# Designing a nanobody against a bacterial nuclear transport factor 2 family protein

The target, a bacterial nuclear transport factor 2 family protein: MTQAEGTQPLDELIEAVHWYFDALYEGDAELFAKVMHPRVRLFSATDEPMVELDLPTYMDIVRNRPSPASRNDPRHDRVLSIEVATPTTAHVRVQDAVLPKMFTDDLTFLRVDGQWKIVSKVWHYVLAEPGAPKV

The starting nanobody, numbered sequentially along its chain: EVQLQASGGGLVQAGGSLRLSCAASRSILDFFSVGWYRQAPGKQRELVASIINEEFQIYPDSVKGRFAISRDNAENTVYLQMNSLKPEDTAVYYCNTITRKRERFWGQGTQVTVSS

Structure prediction before any mutation:
């Protein structure tokens, strides 16, 4: 009676968001690959020209930068919204950081093969302090 | 290991209220999510309320506006206030956590029965 007989799609989405935060904080490219769909696209217009990345390129960036964990940065993870409108689609907006950049991420998920995968990440960042060095 | 003890269930008339409690064996600051689930006979277990990363609350449409989740960090306790109860809310209610180390734990169930 005390054991779950299975997980529900919303539970799995919450776990995927947890994996996303951990992947970013730890700089864990392989964990990102588990939560992101192989055909994910990543966009930002904070910088000019607009950034567009695919998953392999993003994983390389993650591997080649110092992670927040490696610098003992405080975590800035925050969930701003979770919307599950259909059995196969969800939107999640979060905040997080790879200092000095403070991100607001808009994540679009699809449920494929029983798993929630990010298919789009669109973000904007601000700098945590004026004049902070770029990472 | 985390132990979760749910309590506060019982029999109530439709339109009534109940408050469930879930006491944790360690600090609830260690939890990424805490939530309440329910399972009616012959149905799958479903989420009815969750607090994610200490502050974000989510509810399915079936209970939104009627149920409220809260937490007391000093007492390591999570609450579910259930108002405007309907016979359809009859179920065994369970609390659950996912810790910050991505470990899932379930509490014992507490029966809620709503008579018409």
């Amino acid at each position: 009676m005390t054991q779950a007989e299975g997980t529900q799609p919303l539970d799995e989405l919450i776990e995927a968001v947890h994996w996303y935060f951990d992947a970013l904080y730890e700089g864990d490219a392989e964990l990102f690959a588990k939560v992101m769909h192989p055909r994910v696209r990543l966009f930002s217009a904070t910088d000019e020209p607009m950034v567009e990345l695919d998953l392999p390129t993003y994983m390389d960036i993650v591997r080649n930068r110092p992670s927040p964990a490696s610098r003992n940065d405080p975590r800035h993870d925050r969930v701003l919204s979770i919307e599950v409108a259909t059995p196969t689609t969800a939107h999640v907006r979060v905040q997080d950081a790879v200092l000095p950049k403070m991100f607001t991420d808009d994540l679009t998920f699809l449920r494929v093969d029983g798993q929630w995968k990010i298919v789009s990440k669109v973000w904007h960042y601000v700098l945590a302090e004026p004049g902070a060095p770029k990472v | 290991e985390v132990q979760l003890q749910a309590s506060g269930g019982g029999l109530v008339q439709a339109g009534g209220s109940l408050r469930l409690s879930c006491a944790a064996s360690r600090s609830i600051l260690d939890f990424f999510s805490v939530g309440w689930y329910r399972q009616a006979p012959g149905k799958q277990r479903e989420l009815v309320a969750s607090i994610i990363n200490e502050e974000f609350q989510i509810y399915p449409d079936s209970v939104k506006g009627r149920f409220a989740i809260s937490r007391d960090n000093a007492e390591n306790t999570v609450y579910l206030q259930m108002n405007s109860l309907k016979p359809e809310d009859t179920a065994v209610y369970y609390c659950n956590t996912i810790t910050r180390k991505r470990e899932r734990f379930w509490g014992q169930g507490t029966q809620v029965t709503v008579s018409s």

All structures and binding outcomes here are computed predictions, not measurements.

## Along the target's helix

Problem: With I98T, does the model make the binder less sticky toward the target?

Solution: No, stickier. The binder's Ile98, in CDR3, rests against the target's Glu15, whereas threonine only grazes His18. A polar side chain may suit this acidic neighbourhood better than a greasy one. This variant becomes the running best.

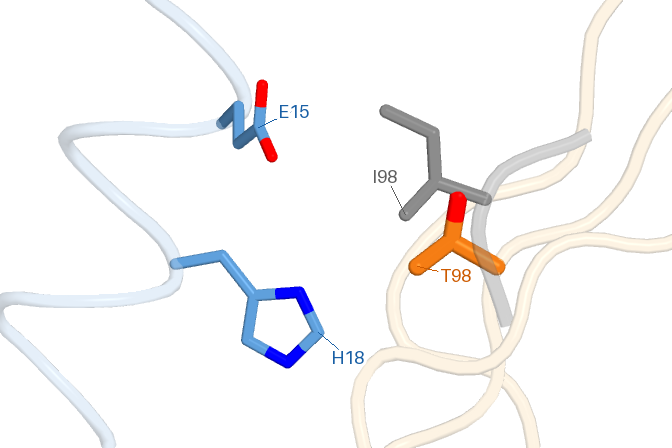
I98T beside target Glu15 and His18, with the old side chain gray, the new one orange and target residues blue. Each close-up shows one of several predicted models, with close polar atoms joined by dashes; the text counts only contacts that most of the models share.

Problem: Would F32H with R100Q tighten or loosen the predicted grip?

Solution: Loosen it greatly. In CDR1, Phe32 lies against the target's His18 and Phe21, while Arg100 in CDR3 just brushes target His18 and Asp22. The variant cannot be placed reliably, so its contacts are unknown. Losing phenylalanine's nonpolar ring is a plausible cause, but neither replacement is tested alone. Both are dropped.

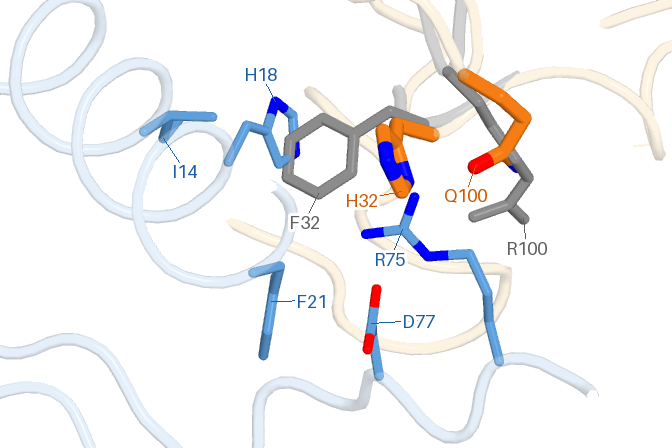
F32H and R100Q near target Ile14, His18, Phe21, Arg75 and Asp77.

Problem: Is predicted binding lost with F32M and I58Y?

Solution: Yes, it declines sharply. Flexible methionine replaces the Phe32 ring, and bulky tyrosine replaces Ile58, which sits in CDR2 against the target's Leu10 and Ile82. Again no trustworthy arrangement emerges, and either change could be responsible. The running best stands.

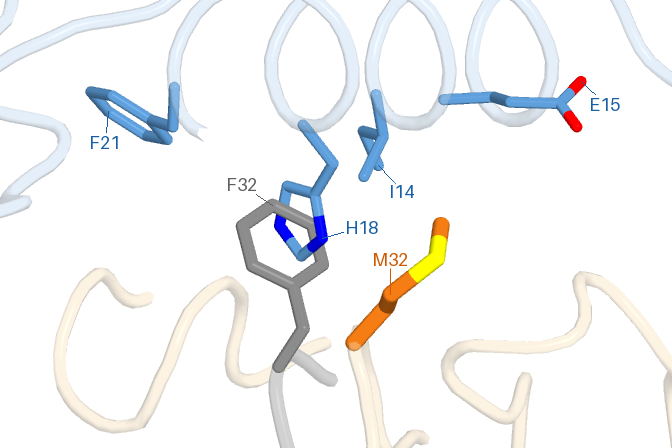
F32M near target Ile14, Glu15, His18 and Phe21.

## CDR2 and the target's strand

Problem: Is the N53L variant expected to be less sticky?

Solution: No, stickier. The binder's Asn53 touches the target's Asp77 and hydrogen-bonds to its backbone. Leucine gives up that bond but stays against Asp77 and reaches target Phe21. The added nonpolar contact probably outweighs both the lost bond and a new approach of binder Arg100 to the like-charged target Arg75. N53L joins the running best.

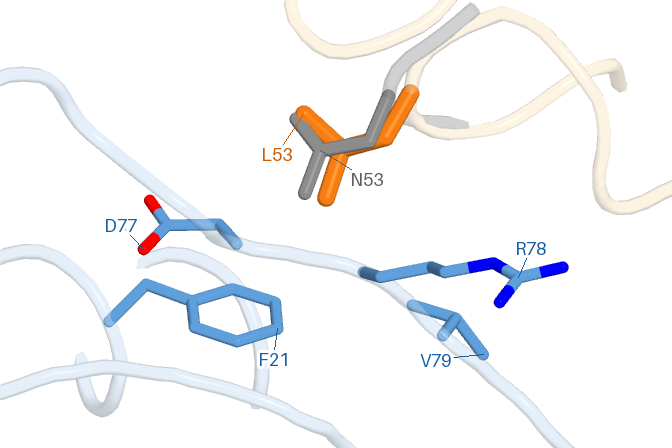
N53L among target Phe21, Asp77, Arg78 and Val79.

Problem: Would L53I with F56W tighten or loosen the modelled grip?

Solution: Loosen it considerably. Isoleucine still meets the target's Phe21 and Asp77, and tryptophan covers the same strand as Phe56 in CDR2, from Val79 through Ile82. Binder Phe32 even adds target Val17. These contacts do not explain the decline, and neither replacement is kept.

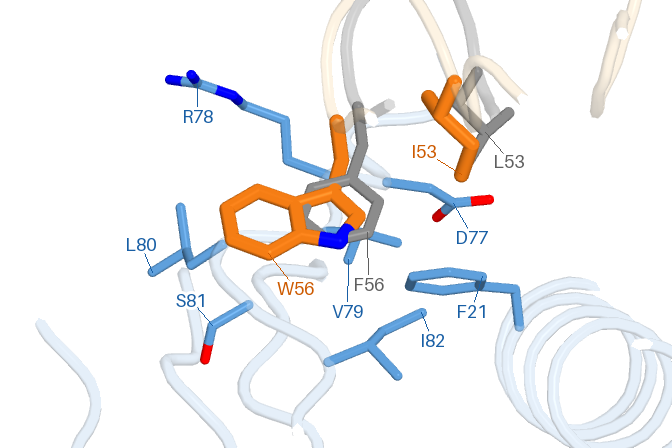
L53I and F56W against target Phe21 and the stretch from Asp77 to Ile82.

## CDR3 and its neighbours

Problem: Is computed binding lost with I58S and R104N?

Solution: Yes, it falls steeply. Unlike Ile58, the small serine misses the target's Ile82 and scarcely reaches Leu10. In CDR3, Arg104 forms salt bridges with target Asp11 and Glu15, while asparagine finds no lasting partner. Either loss could matter, and both replacements are discarded.

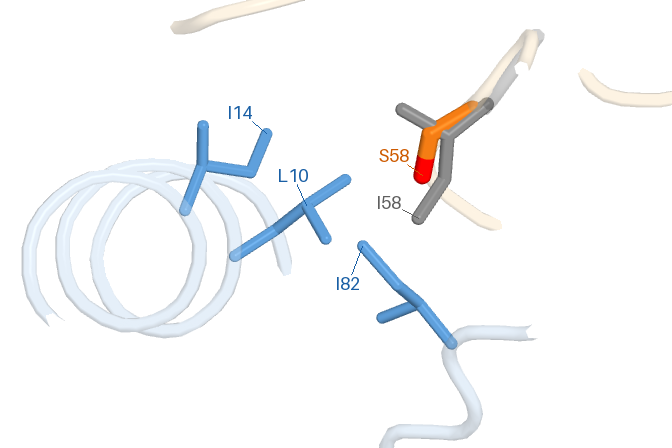
I58S near target Leu10, Ile14 and Ile82.

Problem: Does R102G leave the binder less sticky in the prediction?

Solution: Yes, less sticky. Arg102 in CDR3 lies along the target's His18 and Trp19 and forms a salt bridge with Asp22. Glycine, having no side chain, keeps only a faint touch on His18. Binder Phe32 picks up target Ile14, but apparently this cannot compensate. Arg102 stays.

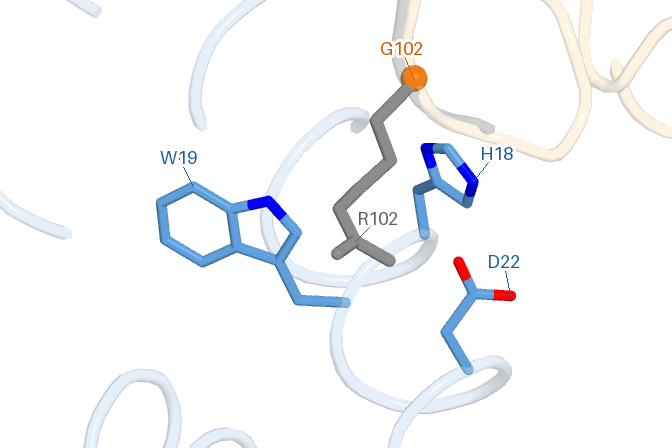
R102G beside target His18, Trp19 and Asp22.

Problem: Would R100K with R104G tighten or loosen the computed grip?

Solution: Loosen it greatly. Lysine preserves Arg100's backbone hydrogen bond to the target's His18 and no longer sits close to Arg75. Glycine at 104 forfeits the salt bridges to target Asp11 and Glu15, and the binder shifts position. Suspicion falls on the loss of Arg104, though it is never replaced alone. The running best is unchanged.

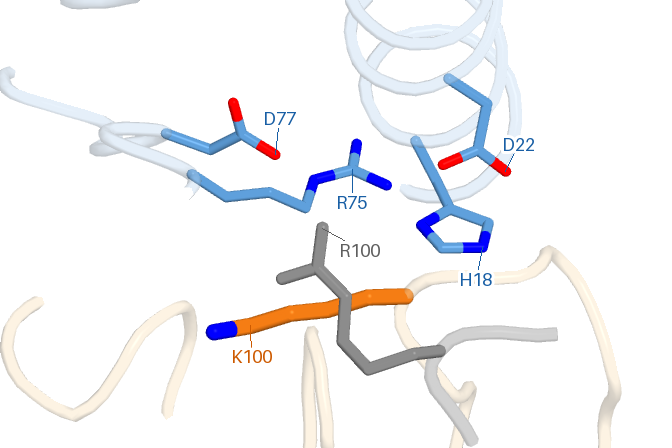
R100K near target His18, Asp22, Arg75 and Asp77.

Problem: Is modelled binding lost with S33D and T98R?

Solution: No, it is gained. Ser33 in CDR1 has no steady partner, but aspartate leans on the target's Ile14. Where Thr98 only grazes target His18, arginine lies across Ile14 and Glu15, forms a salt bridge with Asp11 and hydrogen-bonds to its backbone. Binder Phe32 also gains Ile14 and Arg102 settles against Asp22, while Arg100 loses its bond to His18 and moves away from Arg75.

A long, positive side chain plausibly suits this acidic stretch, although the credit cannot be divided between the replacements. Both enter the running best.

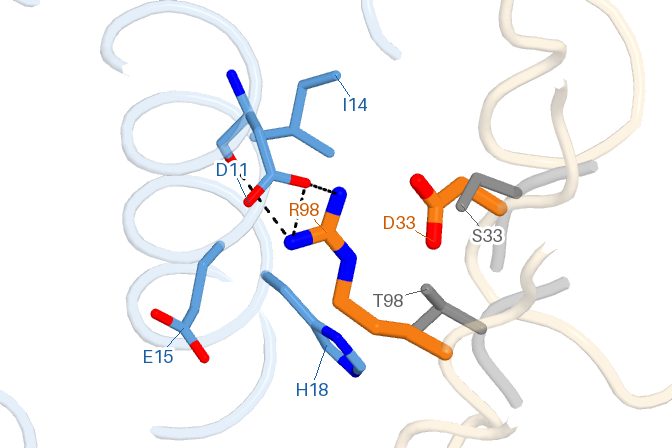
S33D and T98R against target Asp11, Ile14, Glu15 and His18.

## CDR2 between helix and strand

Problem: With L53W, is the binder predicted to become less sticky?

Solution: Yes, much less. Leu53 now nestles among the target's Phe21, Asp77 and Arg78, but tryptophan retains only Asp77. Its large, rigid rings probably cannot fit where leucine does. Leu53 is retained.

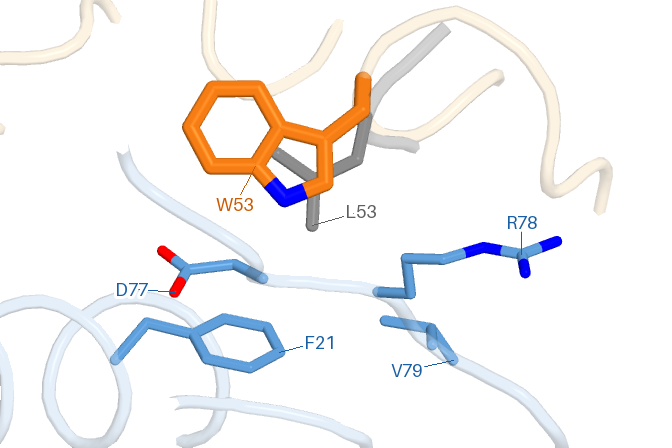
L53W near target Phe21, Asp77, Arg78 and Val79.

Problem: Would E55R tighten or loosen the expected grip?

Solution: Neither, likely. Glu55 in CDR2 forms a salt bridge with the target's Arg78, and arginine puts a like charge there instead. That this changes so little suggests the pairing contributes little, as is common for salt bridges exposed to water. The running best keeps Glu55.

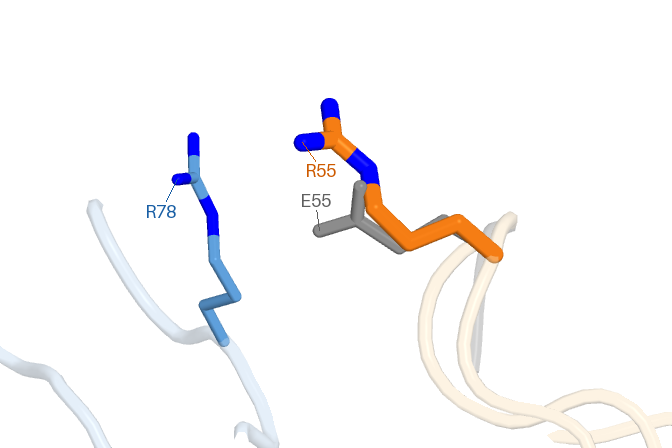
E55R beside target Arg78.

Problem: Is predicted binding lost with I52N?

Solution: Yes, it drops sharply. Ile52 in CDR2 presses against the target's Ile14, whereas polar asparagine makes no stable contact. The binder shifts: Phe32 leaves Ile14, Leu53 leaves target Phe21 and Asp77, and Arg100 nears target Arg75. Ile58 reaches Ile14 and Arg102 reaches target Trp19, without rescuing the variant. Ile52 seems to help seat its neighbours, and it stays.

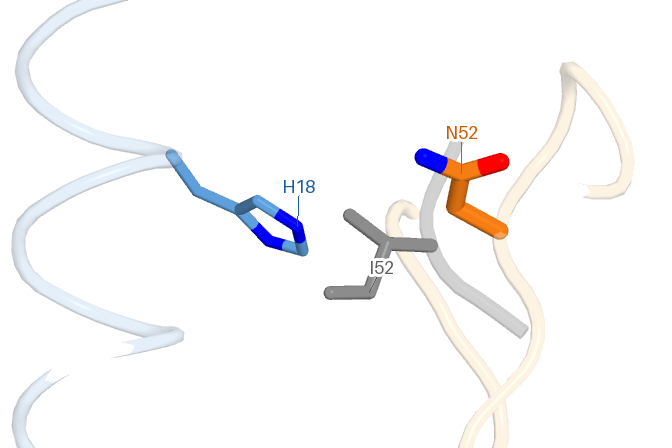
I52N near target His18, with the old binder laid onto the new pose.

Problem: Does the model find the I52F variant less sticky?

Solution: Yes, far less. Phenylalanine keeps the target's Ile14 and adds Val79 and Ile82. Binder Phe32, Glu54 and Arg98 also gain contacts, with target Val79, Arg78 and Glu15 respectively. Yet Leu53 again leaves target Phe21 and Asp77, and Glu55 loses its salt bridge. The larger ring may push the loop out of place, so position 52 appears to need the right size as well as nonpolar character. I52F is set aside.

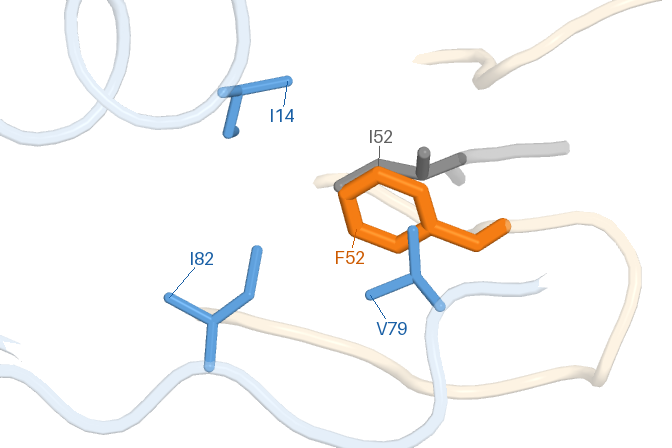
I52F among target Ile14, Val79 and Ile82.

## The aromatic contacts

Problem: Would F56T tighten or loosen the predicted grip?

Solution: Loosen it. The binder's Phe56 spans the target's Val79, Leu80, Ser81 and Ile82. Threonine touches only Val79, hydrogen-bonding to its backbone. Arg100 regains its backbone bond to target His18, while Arg98 and Arg102 lose snug contact with target Glu15 and Asp22 respectively. The new bonds seem a poor exchange for the ring's coverage, and Phe56 remains.

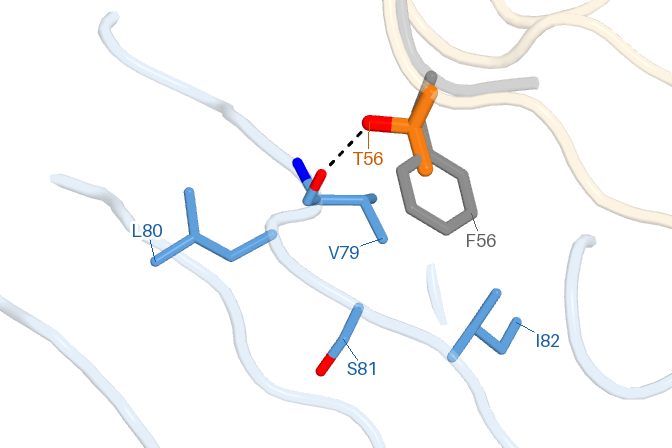
F56T along target Val79, Leu80, Ser81 and Ile82.

Problem: Is computed binding lost with F32V and F56I?

Solution: Yes, it declines greatly. Phe32 contacts the target's Ile14, His18 and Phe21, but valine merely skims His18. Isoleucine at 56 keeps target Val79 and Ser81 but misses Leu80 and Ile82. Binder Asp33 and Leu53 pick up His18, while Arg98 loses its hold on target Asp11 and Ile14. Both smaller side chains cover less surface, so both may contribute. Neither is adopted.

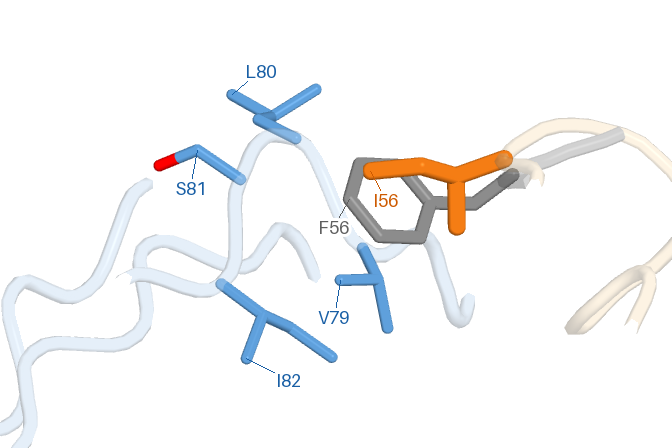
F56I along target Val79, Leu80, Ser81 and Ile82.

## CDR3 and the helix's acidic residues

Problem: With R102D, is the binder expected to become less sticky?

Solution: Yes, less sticky. Aspartate still touches the target's His18 and adds a hydrogen bond to Trp19, but it loses the salt bridge to Asp22 and brings negative charge near Glu15. Binder Arg100 also approaches target Arg75. Together with R102G, this suggests that arginine's reach and positive charge matter here. The running best stands.

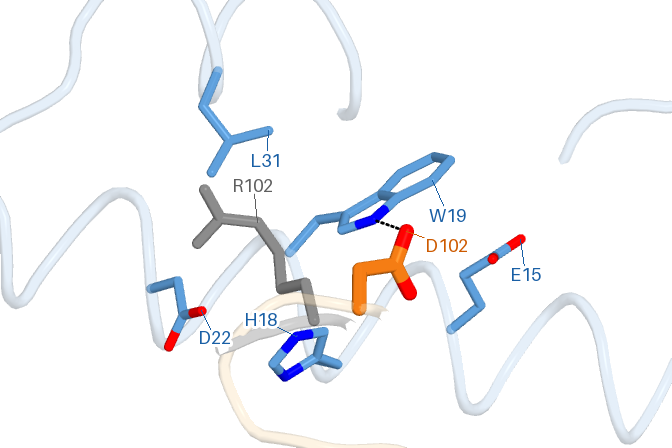
R102D near target Glu15, His18, Trp19, Asp22 and Leu31.

## What this target wants

The best design carries S33D, N53L and I98R, the last reached by way of threonine. It is predicted to bind far better than the start, with a confidently modelled interface.

Its sequence: EVQLQASGGGLVQAGGSLRLSCAASRSILDFFDVGWYRQAPGKQRELVASIILEEFQIYPDSVKGRFAISRDNAENTVYLQMNSLKPEDTAVYYCNTRTRKRERFWGQGTQVTVSS

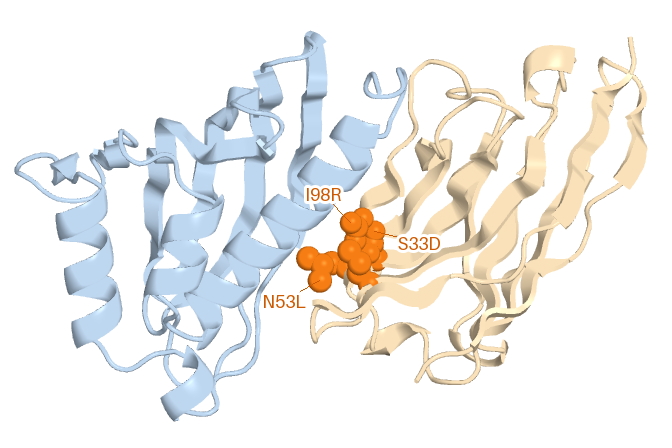
The whole final complex, with the target pale blue, the binder pale orange and side chains that differ from the start as orange spheres.

The predictions favor closely fitted nonpolar side chains across the target's helix and strand. The binder's Ile52 meets target Ile14, Leu53 reaches Phe21, and Phe56 covers Val79 through Ile82. Phe32 against Ile14, His18 and Phe21, and Ile58 against Leu10 and Ile82, also look worth keeping, though they are replaced only in pairs. In the framework, Tyr37 hydrogen-bonds to target Asp11 and Leu47 touches Leu10, but neither is tested.

Facing the helix's acidic residues, the predictions favor arginines in CDR3: Arg102 for target Asp22, and Arg98 and Arg104 for Asp11. The evidence is most direct for Arg102, since Arg98 arrives together with Asp33 and Arg104 is removed only alongside other changes. The charge at binder position 55 seems to matter little.

The predictions argue against bulky rings at binder positions 52 and 53, small polar side chains at 52 and 56, and glycine or a negative charge at 102. They also caution against trading a good nonpolar fit for a hydrogen bond.